The target was UPF0102 protein MRAB57_5429 from Mycobacteriaceae: MTTLKAMSRIQLGAMGEALAADHLRAMGLRILHRNWRCRHGELDVIACDDARRTVVFVEVKTRTGDAFGGLAYAVTERKVRRLRRLAGLWLAGQDDGWAAVRLDVIGVRLAQDRVPVITHLQGIG

The starting binder was this nanobody, numbered sequentially along its chain: EVQLVESGGGLVQAGGSLRLSCAASGSLSNIFFMGWYRQAPGKQRVVVASITTSGTTFYSNSVKGRFTISRDNAKNTVYLQMNSLKPEDTAVYYCWLKDAGGDEYWGQGTQVTVSS

Co-folded model of the target and the binder:
């Protein structure tokens, strides 16, 4: 695997999404889709909590710096509105019904020679 | 409670190889990371390699290309294959795991000594 210093933003993003998916699985969620795209945008991770019949749409933000405010910045009104719209489009294509919908953000902080740090904000919308 | 038992350390000449093993037992639900840290004399304990349940691996720069981490989920065991060993790899190597709740667990450590 490439070092953090040599990784592109695309490679860092892919690593962050893989970690987020693993975190969601460790919390007991089942991954339904990763990197779902339509003409209006994309959803990073779609998971479900089978016990609560809840589908969870997850935005993943990967960083290598110490910027604390970056994760809070990911939950702007504009971003939440966009995620809701995309979530609706995905749901419209599904045969299954869920009792609830949830929007989450997962921040992944990568640092050279340190284990990645996961911050999970549940229910942002 | 979770317990970690390391094995496979020892003395080896530069250029040689060693394979470390760590078996985890106890309450093992929700494990997210397993891996290895090392602590050289007078230094901080630092990560060497880690691996998630799905097999995603991470390596420190100093060992990349020389060390390979793997895990056997059925045995709850993580391995570190250490090739092309150098004197600077001399350290106590600690098995480590982290669950989804953020709790960390550590082994007692196994000494690796690489002579020139």

Nothing here was measured; all structures and outcomes are computed predictions.

In the first trial, the binder with F33→P in CDR1 was predicted to bind far less avidly than the starting design. F33 had rested against the target's L19, V115 and P116, and with proline there the nanobody could not be placed reliably. Proline probably left that hydrophobic patch uncovered, and it may also have distorted the loop.

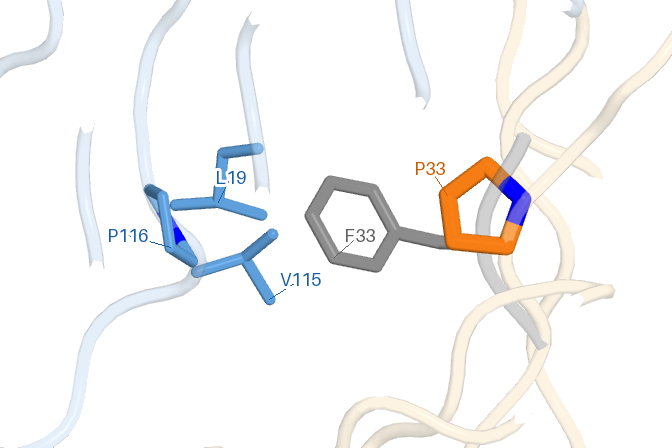
F33→P laid onto the earlier pose, with the old side chain gray, the new one orange, and target residues L19, V115 and P116 blue. Only one of the repeated predictions is pictured each time, with dashes for its possible hydrogen bonds; only those that persist from model to model count as bonds in the text.

Applied together to the starting design, T52→A in CDR2 and A100→N in CDR3 strongly disfavored predicted binding. T52 had hydrogen-bonded to the target's D22, while A100 had touched its A26. No convincing complex emerged. Alanine lacks the hydroxyl for that bond, and asparagine brings a polar amide to a nonpolar contact, so either mutation could have been responsible.

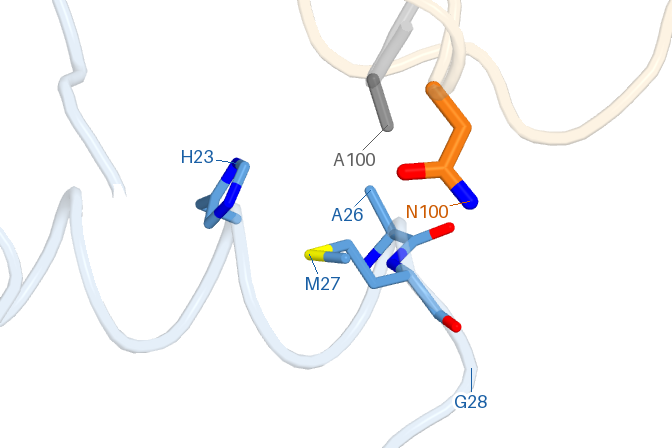
A100→N laid onto the earlier pose, beside target residues H23, A26, M27 and G28.

The computed outcome of S54→G in CDR2 was an improvement, making this the best design so far. Serine's hydrogen bond to the target's D22 disappeared, and glycine only grazed that residue, but the binder's T56 gained a contact with target L19. Glycine's flexibility may have let the loop settle more comfortably.

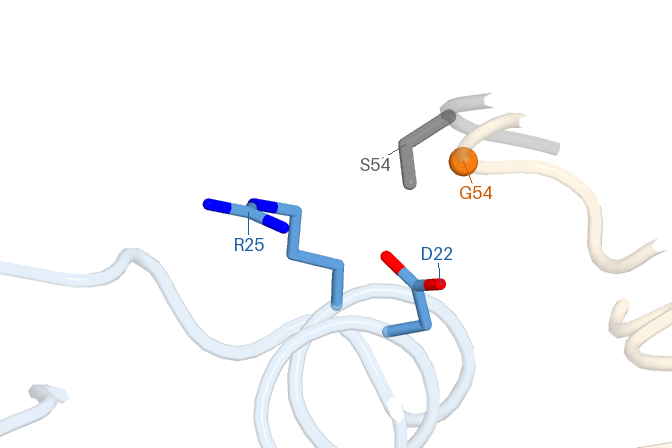
S54→G with target residues D22 and R25.

With S50→N and T52→I added in CDR2, the binder was expected to bind far more weakly than the best design so far. S50 had only brushed the target's V115, whereas T52 had hydrogen-bonded to its D22. The variant had no dependable binding position. A second setback on removing the T52 hydroxyl suggested that it mattered, though neither trial changed it alone.

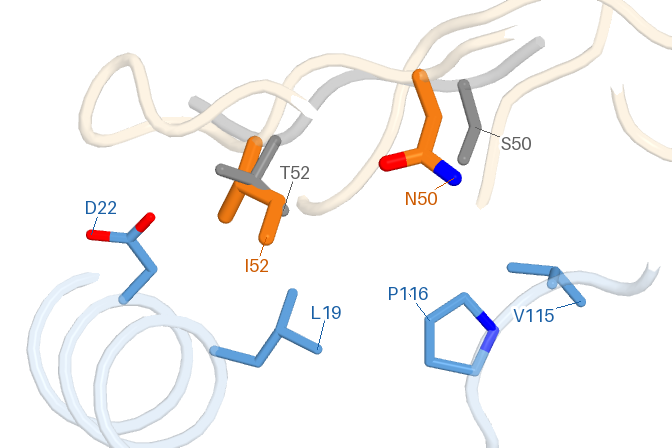
S50→N and T52→I with target residues L19, D22, V115 and P116.

Applied to the best design so far, F32→L in CDR1 strongly favored modelled binding and was kept. Phenylalanine had lain against the target's D22, H23, A26 and I118. Leucine held on to the first three, all on one helix, and gave up I118. A smaller, branched hydrophobic side chain perhaps fitted the helix surface better than a rigid ring.

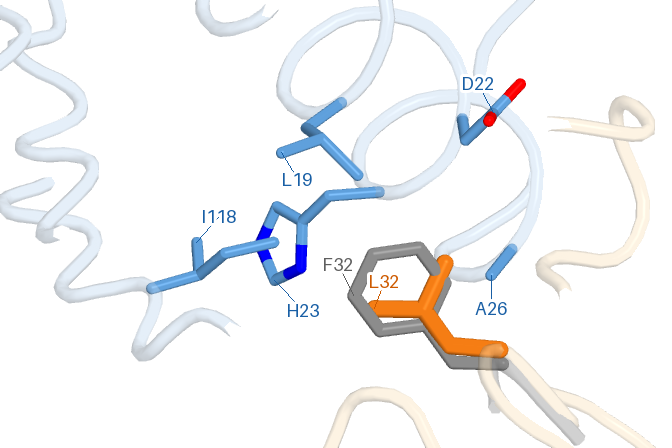
F32→L with target residues L19, D22, H23, A26 and I118.

For F33→L, the predicted result was a large loss. The ring had covered the target's V115, P116 and I118, but leucine scarcely reached P116. The binder's L32 also lost target A26, and its T56 lost target L19. The same swap that had helped next door apparently removed bulk needed here to seat both CDR1 and CDR2.

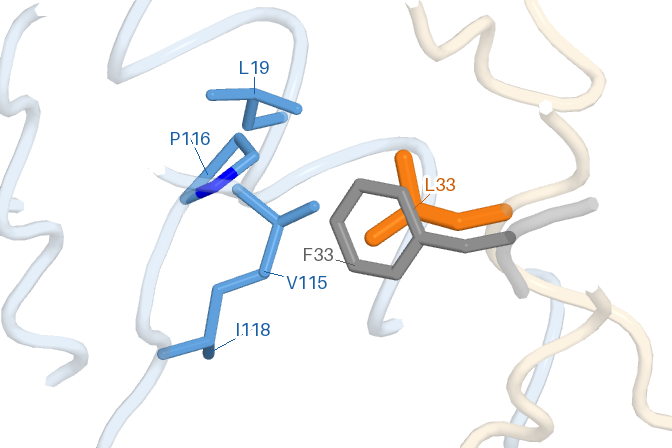
F33→L with target residues L19, V115, P116 and I118.

The binder with K98→R in CDR3 was predicted to bind about as avidly as the best design so far, so lysine stayed. Lysine had made no lasting contact, while arginine hydrogen-bonded to the backbone of target P116, and the binder's F33 picked up target L19. The cost of immobilizing a long side chain and drawing it out of water may have offset these gains.

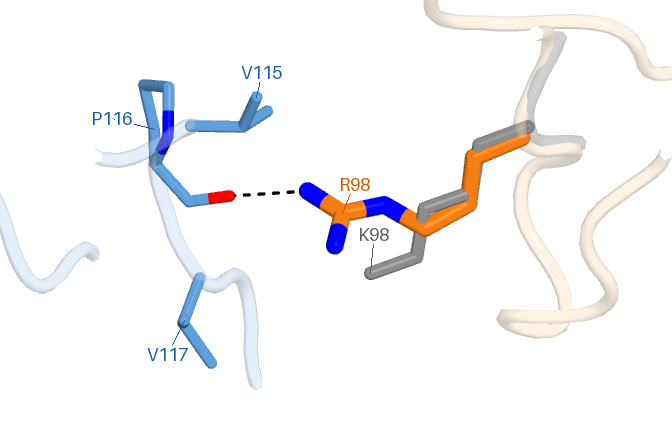
K98→R with target residues V115, P116 and V117.

Together, I31→V in CDR1 and G101→Y in CDR3 favored computed binding, and both were carried forward. Position 31 skimmed the target's A26 before and after. Tyrosine leaned on target M27, where glycine had made no steady contact, and the binder's N30 gained a hydrogen bond to the backbone of target A26. Aromatic rings pair well with methionine, which offers a plausible explanation, but neither mutation was tested separately.

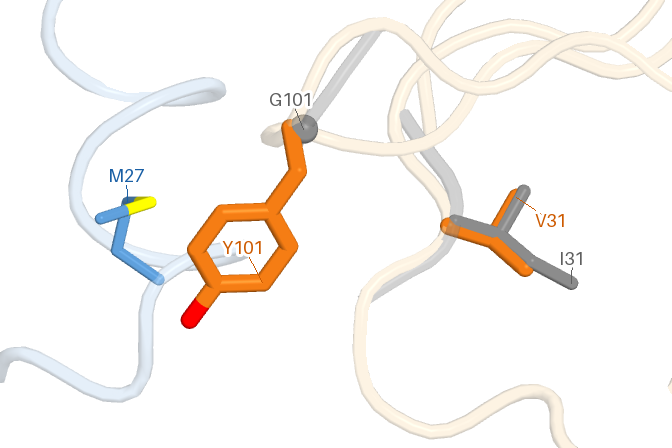
I31→V and G101→Y with target residue M27.

The modelled effect of L32→Y was a loss against this new best design. Tyrosine retained leucine's contacts with the target's D22, H23 and A26, reached its I118 and hydrogen-bonded to its L19 backbone. However, the binder's F33 lost target I118, and framework residue Y37 lost target V115. The larger ring seemed to gain contacts at the expense of other residues.

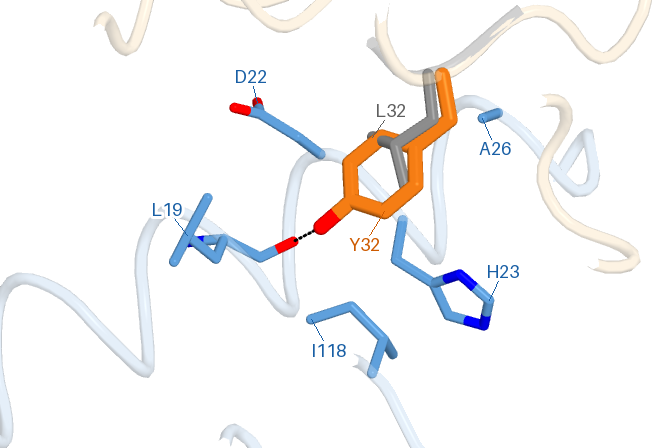
L32→Y with target residues L19, D22, H23, A26 and I118.

Tried again on the updated design, K98→R was expected to leave binding about as strong as before, and it was not kept. Arginine once more reached the backbone of target P116, where lysine had no regular partner. An extra hydrogen bond did not by itself make a better design.

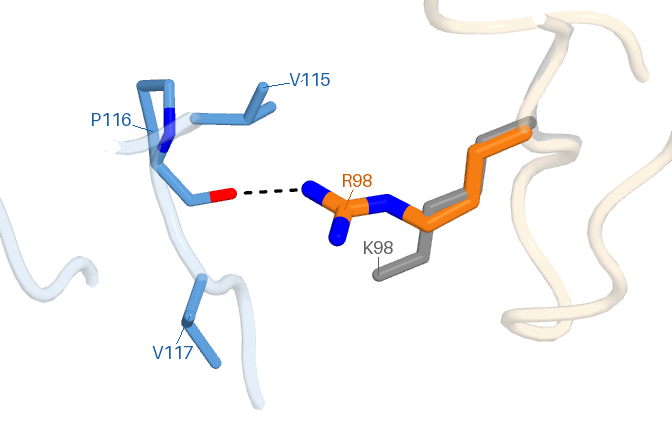
K98→R in the updated design, with target residues V115, P116 and V117.

Introducing L32→W strongly disfavored predicted binding. Tryptophan kept the helix contacts and added target I118, but the binder's F33 and Y37 lost the same partners as with tyrosine, and its Y101 also came away from target M27. This still larger ring probably crowded the surrounding interface further.

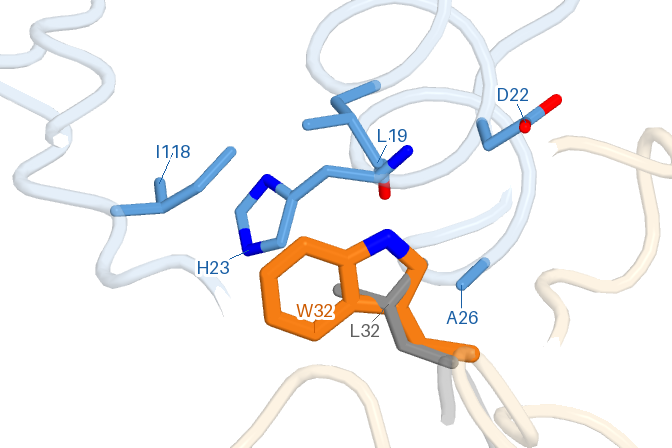
L32→W with target residues L19, D22, H23, A26 and I118.

The computed outcome of T57→A in CDR2 was essentially no change, and threonine remained. It had made only glancing contact with the target's M1, and alanine made none that persisted, so there was apparently little to lose.

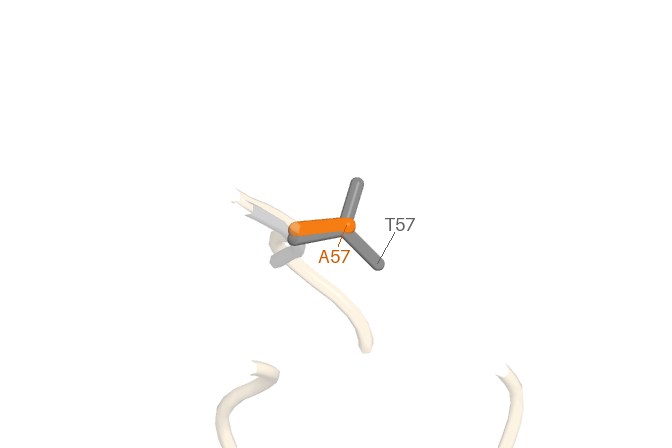
T57→A, with no target residue close enough to be drawn.

The binder with L32→R was predicted to hold the target far less tightly than the best design so far. Leucine's fit against target D22, H23 and A26 gave way to an uncertain placement of the whole nanobody. Although the acidic D22 might look like a partner for arginine, a long, charged side chain seemed poorly suited to this spot.

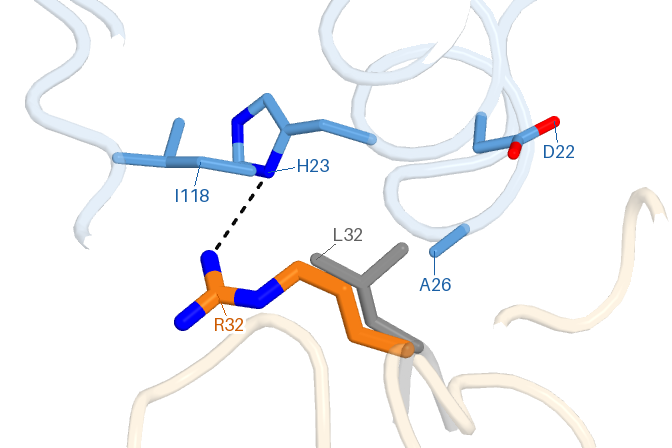
L32→R with target residues D22, H23, A26 and I118.

In CDR1, N30→A was roughly neutral for modelled binding and was not adopted. The hydrogen bond to the backbone of target A26 vanished, leaving alanine in faint contact. That bond may have been worth little more than the bonds to water it replaced.

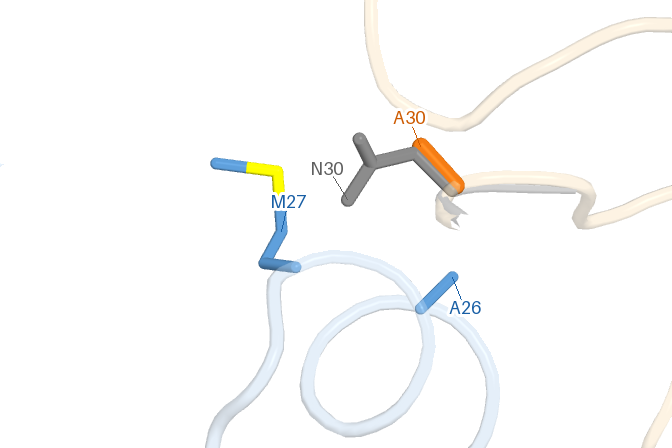
N30→A with target residues A26 and M27.

The predicted outcome of F58→I in CDR2 with A100→Y in CDR3 was a large loss. F58 had spanned the target's M15, L19 and P116, and isoleucine no longer reached L19. Tyrosine added target H23 to alanine's contacts with A26 and M27, but the binder's N30 lost its hydrogen bond and its Y101 lost target M27. Thinner packing at 58, crowding at 100, or both could explain the result.

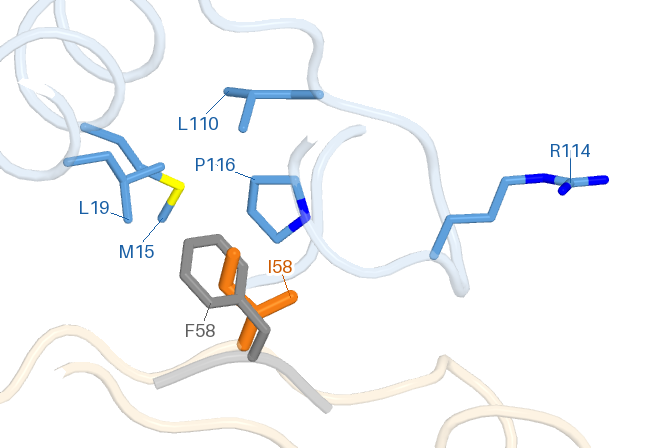
F58→I with target residues M15, L19, L110, R114 and P116.

Carrying N30→A in CDR1 and D103→N in CDR3, the binder was expected to bind about as well as the best design so far, and neither mutation was retained. The bond to the backbone of target A26 again appeared dispensable. Position 103 had no stable contact with the target, whether charged or neutral.

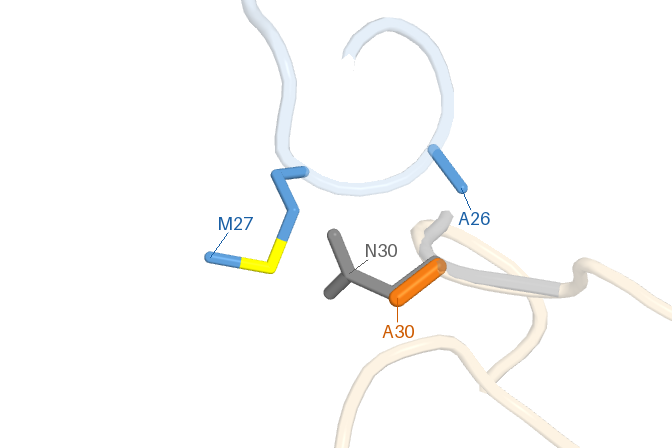
N30→A from the paired trial, with target residues A26 and M27.

Applied to the best design so far, T56→Y in CDR2 was about neutral for computed binding, so threonine stayed. Threonine had touched only the target's L19, while tyrosine spread over its M15, A18 and L19. The contacts did not explain why the broader coverage brought no benefit.

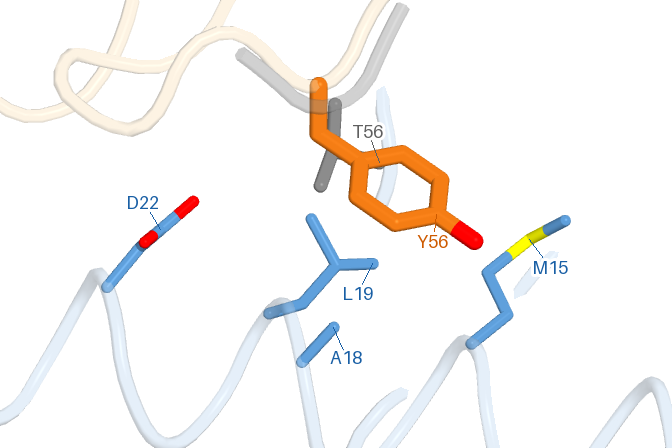
T56→Y with target residues M15, A18, L19 and D22.

The best design overall carried I31→V, F32→L, S54→G and G101→Y, and was predicted to bind far better than the start, with a confidently modelled interface: EVQLVESGGGLVQAGGSLRLSCAASGSLSNVLFMGWYRQAPGKQRVVVASITTGGTTFYSNSVKGRFTISRDNAKNTVYLQMNSLKPEDTAVYYCWLKDAYGDEYWGQGTQVTVSS

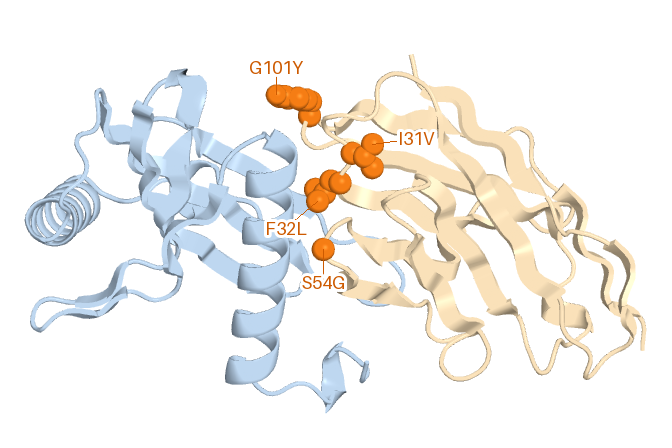
The final complex, with the target pale blue, the binder pale orange and side chains that differ from the start as orange spheres.

For this target, the predictions favored well-fitted hydrophobic side chains over the helical surface from M15 to M27 and the neighboring V115, P116 and I118. On the binder, position 32 did best with a compact leucine, while position 33 did best with phenylalanine. Glycine was preferred to serine at 54, and tyrosine at 101, lying against target M27, was favored in combination with valine at 31.

The predictions also supported keeping the binder's T52 for its hydrogen bond to target D22, its aromatic F58 and its small A100, although that evidence came only from paired mutations. In the framework, Y37, V47 and N61 met the target's Q112 to V115 loop, as did W96 of CDR3, while K64 bonded to the backbone at the target's N terminus. None of these was varied.

The changes to avoid were aromatic rings or arginine at 32, and leucine or proline at 33. Extra hydrogen bonds from 30 or 98 and a larger side chain at 56 made little predicted difference, and added contacts were a poor trade when the rest of the interface lost packing.